Q: The target is MHF histone-fold complex subunit 1 from Saccharomycetaceae: MSTPSTQLEAQLKAKLWCVVEAQLRSDLPRNTVCTPSFVNALVELCYVQLVEMGRDLEAFAHHASRNVITEDDLALLLRKTPDLLALLEQ

The starting minibinder is: KIIIGKKGEKILKKARKERQKKLKEFFKKGKGGQSEFIEFIIKLFGEINKKILKELLEEAEDEEEKEVAEKIYKIIVKIQKFMLEIVAEIIKNN

A model of the two together, with the target as the first chain:
Amino acid sequence: MSTPSTQLEAQLKAKLWCVVEAQLRSDLPRNTVCTPSFVNALVELCYVQLVEMGRDLEAFAHHASRNVITEDDLALLLRKTPDLLALLEQ
Amino acid sequence: KIIIGKKGEKILKKARKERQKKLKEFFKKGKGGQSEFIEFIIKLFGEINKKILKELLEEAEDEEEKEVAEKIYKIIVKIQKFMLEIVAEIIKNN
């Protein structure tokens, strides 16, 4: 029974939606339109990635971390993208 | 005017399913430390992202659409790198 967990997942997904839309609007040419279904597919790609990673790390107190990760925490951590960019650009 | 719609959506959904399958196979075999898990994740996501870019470029009809495909790829990589940083910070703080 995960009613609070379901609300948290919806909140995280909604925040990821906002970040993804902002990034698309910022980086794509102004004559480019991404349909809502494409944006949803991109959010699902990224959101499932986070969930999969988090489940395997729960032994490191991720239950508490998932309960602590708020909309503001997610937004703040998403702004750290440039620091991680160097790790993956190989 | 460029519209990223149904074909792009299909490409992303296919990529997500393939990645999910490979992750399940890794966890079925797997143990190892956090660094081995993170290394596997980075390599798998990189492979899948390159497939996404390839398929988006194949659907692109002109140079402007190819430029958009490359920017979408970079956005995907950027978001994925940020998500890995979130996981790393959570591990570091716990």

A: Every structure and outcome here is computed, and no affinity is measured.

Q: The first trial mutates the binder with F45->Y/K71->R/K81->M. The old residues touch target Q49, L28 and L85/E89, respectively. Is this a predicted improvement or regression?

A: Neither; it performs on par, so the start remains the working design. Y45 adds target M53, R71 hydrogen-bonds to target D27's backbone, and M81 moves to target T81. Extra contacts need not bring a gain.

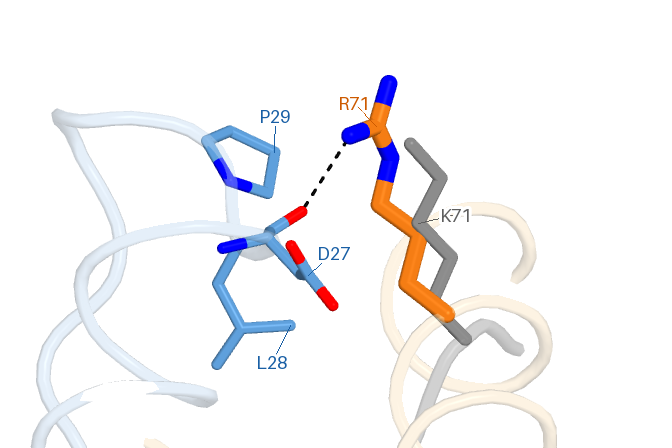
K71->R beside target D27, L28 and P29, with the old side chain gray, the new orange and the target blue. These views use one predicted model apiece and draw its polar contacts as dashes; the text goes by what most predictions agree on, which may be fewer bonds.

Q: Binder E9 hydrogen-bonds to target S37, while Q34 meets target F60 and I76 meets target L42/L45. What is E9->R/Q34->A/I76->M likely to do to binding?

A: Likely diminish it greatly. No reliable complex emerges. Reversing the charge beside target S37 may contribute, but the three mutations cannot be separated.

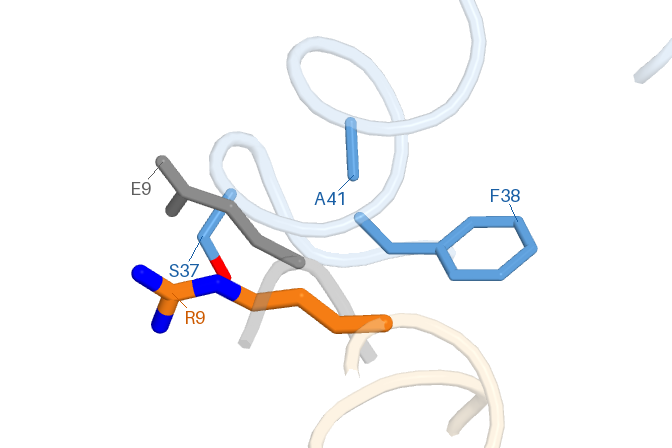
E9->R beside target S37, F38 and A41.

Q: Does I2->S/E64->T/I79->F improve predicted binding? Binder I2 pairs its backbone with target N31/V33, E64 hydrogen-bonds to target N31, and I79 contacts target V20/C46.

A: No, it is far worse. The binder shifts, and S2 and T64 lose those bonds. F79 reaches more target residues, but its bulk may help displace the binder.

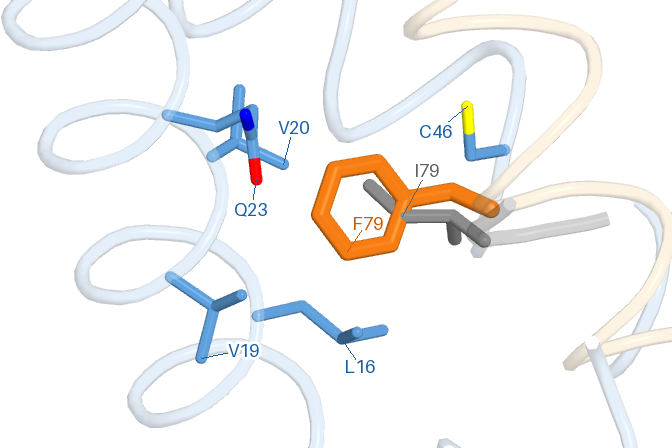
I79->F beside target L16, V19, V20, Q23 and C46.

Q: Would I2->V/L23->V/F82->D change predicted binding? Binder I2 pairs with the target strand, L23 touches target E52, and F82 meets target L77/K80/T81.

A: Yes, it weakens. V2 preserves the pairing, but V23 and D82 make no lasting contact. Losing hydrophobic bulk on the helices is a plausible cause.

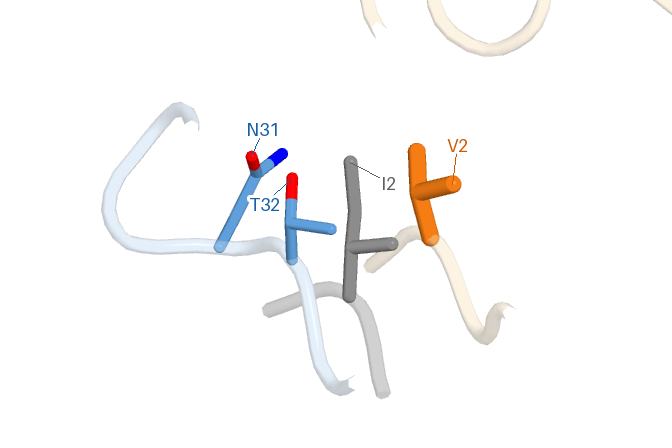
I2->V beside target N31 and T32.

Q: Could L12->Y/F37->M/I75->P cost some grip? Binder L12 rests against target F38/A41/L42, F37 against target M53, and I75 against target Q23/L24/D27/L28.

A: Yes, the predicted grip loosens drastically, leaving no dependable placement. Proline may disrupt the binder's third helix, and tyrosine may crowd position 12.

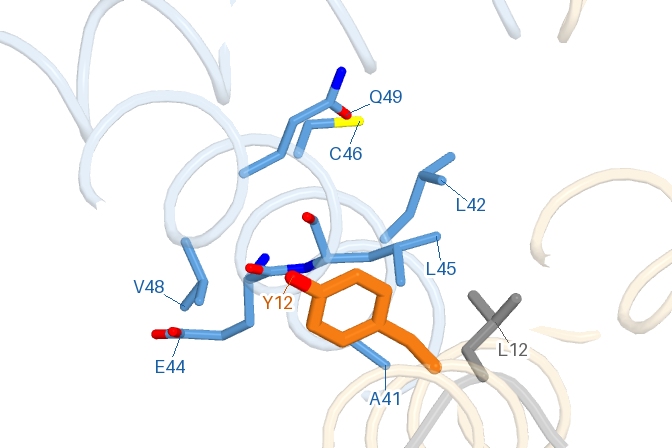
L12->Y overlaid on the earlier pose, near target A41, L42 and L45.

Q: Is K1->Q/I52->F/F82->H a predicted improvement or regression? Binder K1 and I52 graze target N31 and L45, and F82 lies against target L77/K80/T81.

A: A large regression, with the binding mode uncertain. This second polar replacement suggests binder position 82 prefers a hydrophobe, though neither is tested alone.

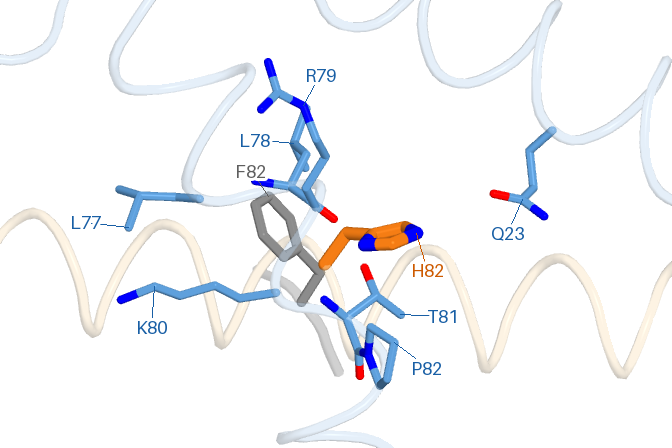
F82->H overlaid on the earlier pose, near target L77, K80 and T81.

Q: What is I2->S/E9->N/K81->Y likely to do? Binder I2 pairs with the target strand, E9 bonds to target S37, and K81 touches target L85/E89.

A: Likely diminish binding sharply; no convincing pose remains. Serine favors strands less than isoleucine or valine does, which may undermine the pairing.

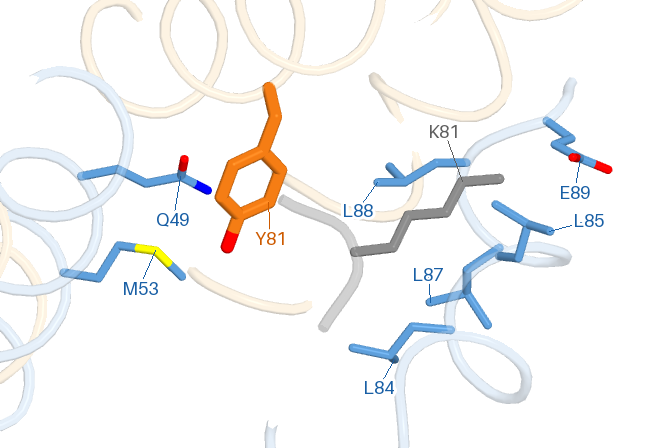
K81->Y overlaid on the earlier pose, near target L85, L88 and E89.

Q: Does F27->Y/K78->Y/K81->L improve predicted binding? Binder F27 touches target D56, K78 forms a salt bridge with target D27, and K81 meets target L85/E89.

A: No, it binds worse. Y27 hydrogen-bonds to target D56 and L81 contacts target T81/L85, but Y78 finds no stable partner. The lost salt bridge may outweigh the additions.

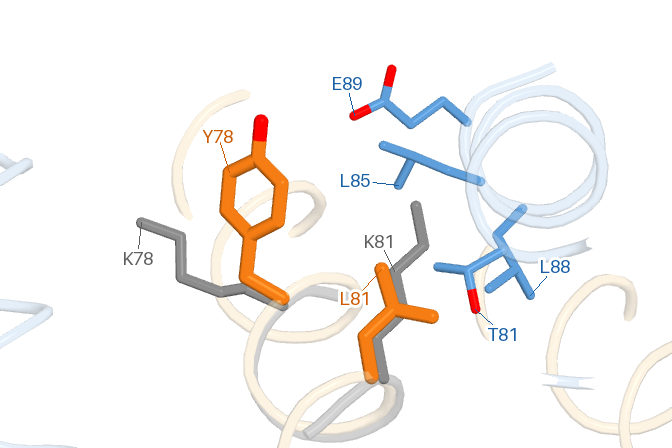
K81->L and K78->Y, with the old binder overlaid on the new pose, near target T81, L85, L88 and E89.

Q: Would I2->S/K13->T/I72->Y change predicted binding? Binder I2 pairs with the target strand, K13 brushes target A41, and I72 contacts target F38.

A: Yes, it becomes much weaker, with no trustworthy arrangement. Serine at position 2 is again suspect, and tyrosine may be too large beside target F38.

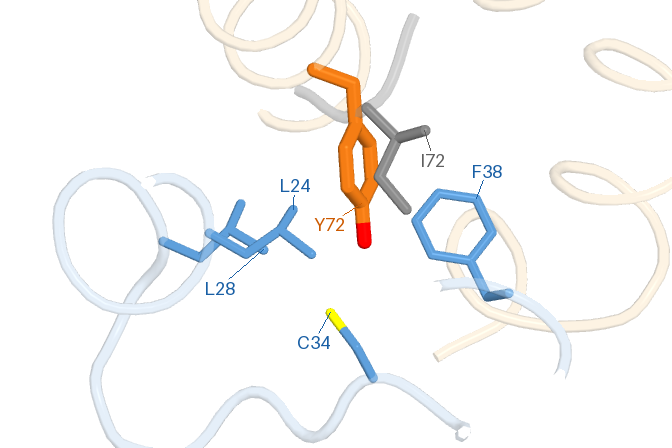
I72->Y beside target L24, L28, C34 and F38.

Q: Could G8->L/E9->N/Q20->N cost some grip? Binder G8 and Q20 skim target F38 and E52, while E9 bonds to target S37.

A: Yes, the predicted grip loosens greatly, and the docking is unresolved. Every replacement of binder E9 accompanies a large loss, hinting that its hydrogen bond matters.

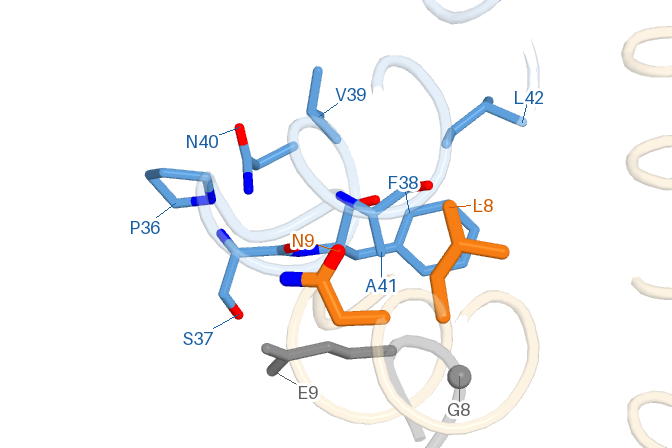
E9->N and G8->L overlaid on the earlier pose, near target S37, F38 and A41.

Q: Is E64->R/I76->M/Q80->N a predicted improvement or regression? Binder E64 bonds to target N31, I76 contacts target L42/L45, and Q80 meets target Q49.

A: A large regression. All three replacements only graze their partners, suggesting that the original shapes and reach fit better.

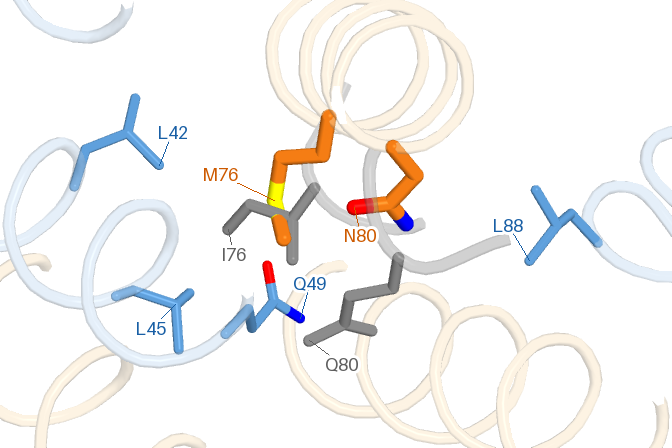
I76->M and Q80->N beside target L42, L45, Q49 and L88.

Q: What is G46->A/I79->L/K81->M likely to do? Binder G46 has no lasting partner, I79 touches target V20/C46, and K81 touches target L85/E89.

A: Likely enhance binding, and this becomes the working design. A46 reaches target L87, L79 adds target L42, and M81 meets target L88. Better hydrophobic fit and alanine's helix preference may both help. K81->M also appears in the neutral first trial, so it guarantees nothing.

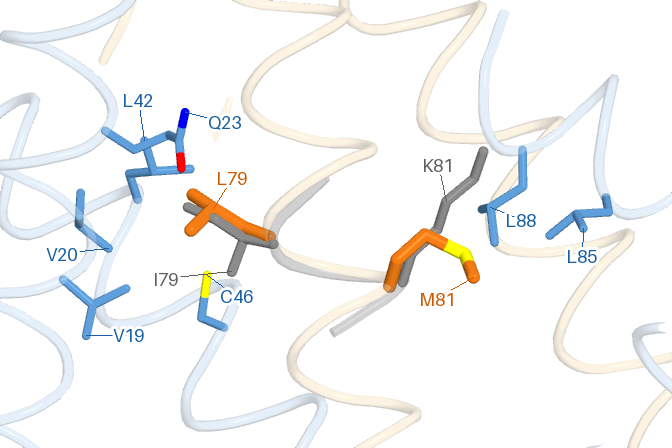
I79->L and K81->M, with the old binder overlaid on the new pose, near target V20, L42, C46 and L88.

Q: Does K1->H/L12->I/L84->I improve on that? Binder K1 touches target V33, L12 contacts target F38/A41/L42, and L84 meets target M53.

A: Yes, predicted binding goes up, and these mutations carry forward too. I12 adds target L45, I84 keeps target M53, and H1 makes only slight contact. Binder Q20 also gains a hydrogen bond to target E52. Different branching may refine the fit, though no mutation is isolated.

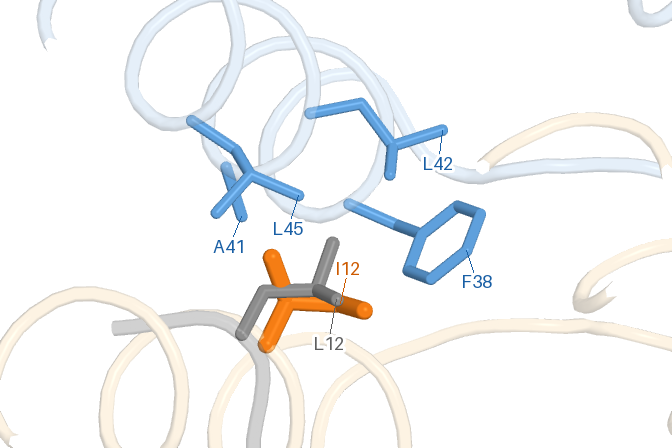
L12->I beside target F38, A41, L42 and L45.

Q: Would G5->N/I12->F/R16->T change predicted binding? Binder G5 grazes target T35/F38, I12 sits against target F38/A41/L42/L45, and R16 spans target E44/L45/V48.

A: Yes, it becomes far weaker, without a credible complex. Like tyrosine earlier, phenylalanine may overfill position 12, and threonine lacks arginine's reach.

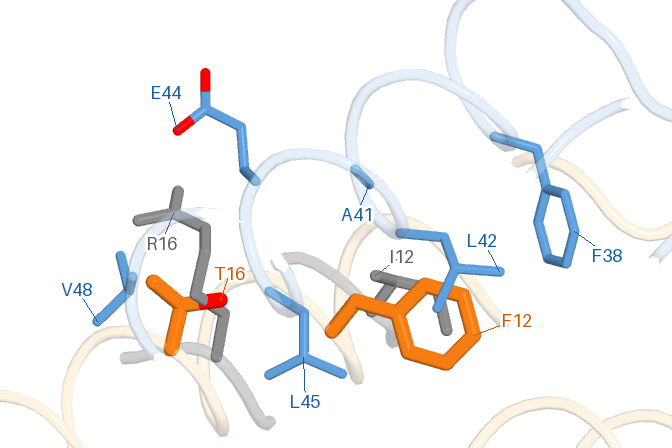
I12->F and R16->T beside target F38, A41, L42, E44, L45 and V48.

Q: Could I4->V/R16->K/F37->H cost some grip? Binder I4 pairs with target V33/T35, R16 spans target E44/L45/V48, and F37 touches target D56/L57.

A: No, the predicted grip stays about as before, and the working design stands. V4 keeps the pairing, K16 keeps the same partners, and H37 hydrogen-bonds to target D56. Similar shapes apparently suffice.

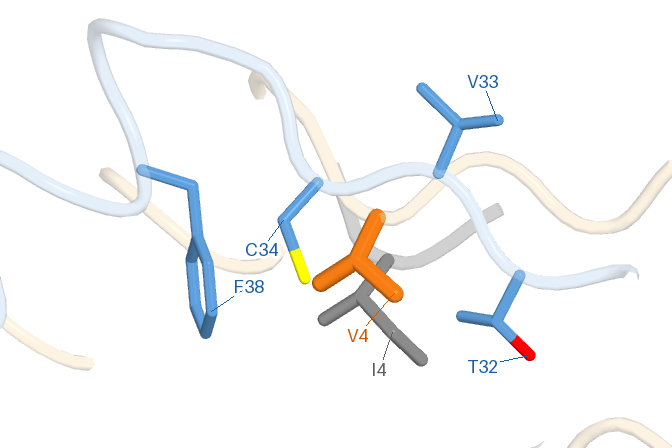
I4->V beside target T32, V33, C34 and F38.

Q: Is G8->M/F27->Y/E39->R a predicted improvement or regression? Binder G8 skims target F38, F27 touches target D56, and E39 has no regular partner.

A: Neither, so it is not kept. M8 gains target F38 while binder I12 loses it, perhaps an even trade. Y27 only brushes target D56, and R39 stays unengaged.

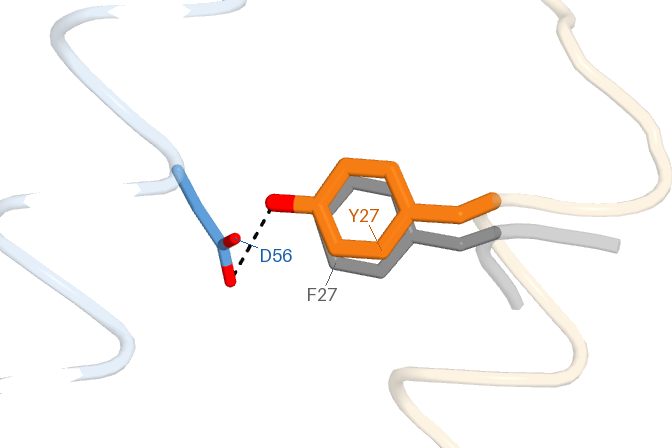
F27->Y beside target D56.

Q: What is I4->V/R19->F/F27->D likely to do? Binder I4 pairs with the target strand, R19 hydrogen-bonds to target L45's backbone, and F27 touches target D56.

A: Likely nothing, so the working design stays. V4 still pairs, F19 contacts target V48/Q49, and D27 grazes target R55. New packing may offset the lost hydrogen bond.

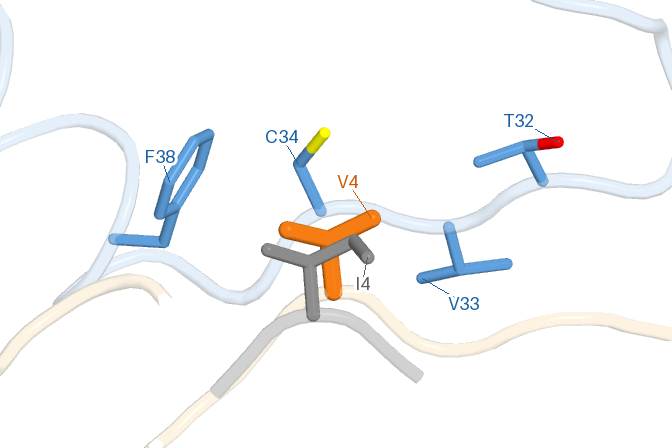
I4->V beside target V33, C34 and F38.

Q: Does G33->L/K71->Y/I91->W improve predicted binding? Binder G33 brushes target F60, K71 skims target D27/L28/P29, and I91 touches target L57.

A: No, it is far worse. L33 still only brushes target F60, Y71 contacts target P29, and W91 adds target E58/I69. Binder E64 loses its bond to target N31, but the contacts hardly explain so large a drop.

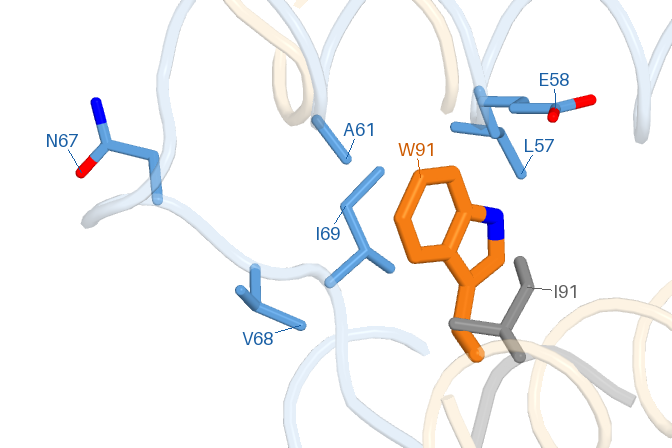
I91->W beside target L57, E58 and I69.

Q: Which design comes out best?

A: The one carrying K1->H/L12->I/G46->A/I79->L/K81->M/L84->I, with a confidently modelled interface and far better predicted binding than the start: HIIIGKKGEKIIKKARKERQKKLKEFFKKGKGGQSEFIEFIIKLFAEINKKILKELLEEAEDEEEKEVAEKIYKIIVKLQMFMIEIVAEIIKNN

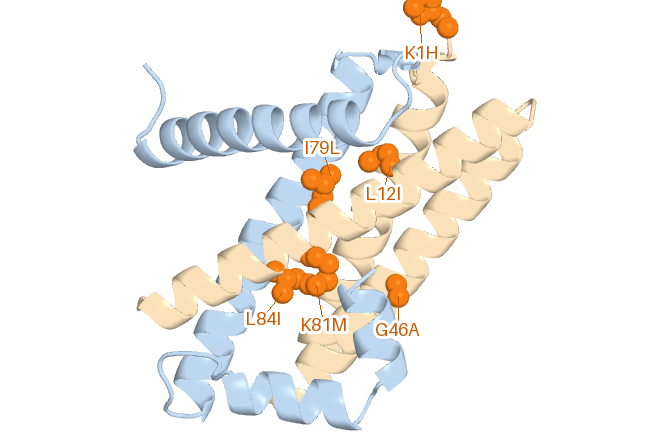
The final complex, with the target pale blue, the binder pale orange and the changed side chains as orange spheres.

Q: What does this target want from a binder?

A: The predictions favor isoleucine or valine at binder positions 2 and 4, pairing with the target backbone at N31, V33 and T35. They favor aliphatic side chains along the target's helices: binder I12, I72 and I76 around target F38/L42, I75 at target L24/L28, L79 at target V20/C46, and M83, I84 and V87 around target L50/M53. Binder A46 and F82 add hydrophobic contact, and position 16 suits a long, basic residue.

The favored polar links join binder E9 to target S37, binder E64 to target N31, and binder K78 to target D27. The predictions argue against serine at binder position 2, aromatics at 12, 72 or 79, proline at 75, methionine at 76 and polar residues at 82, although each appears only alongside other mutations.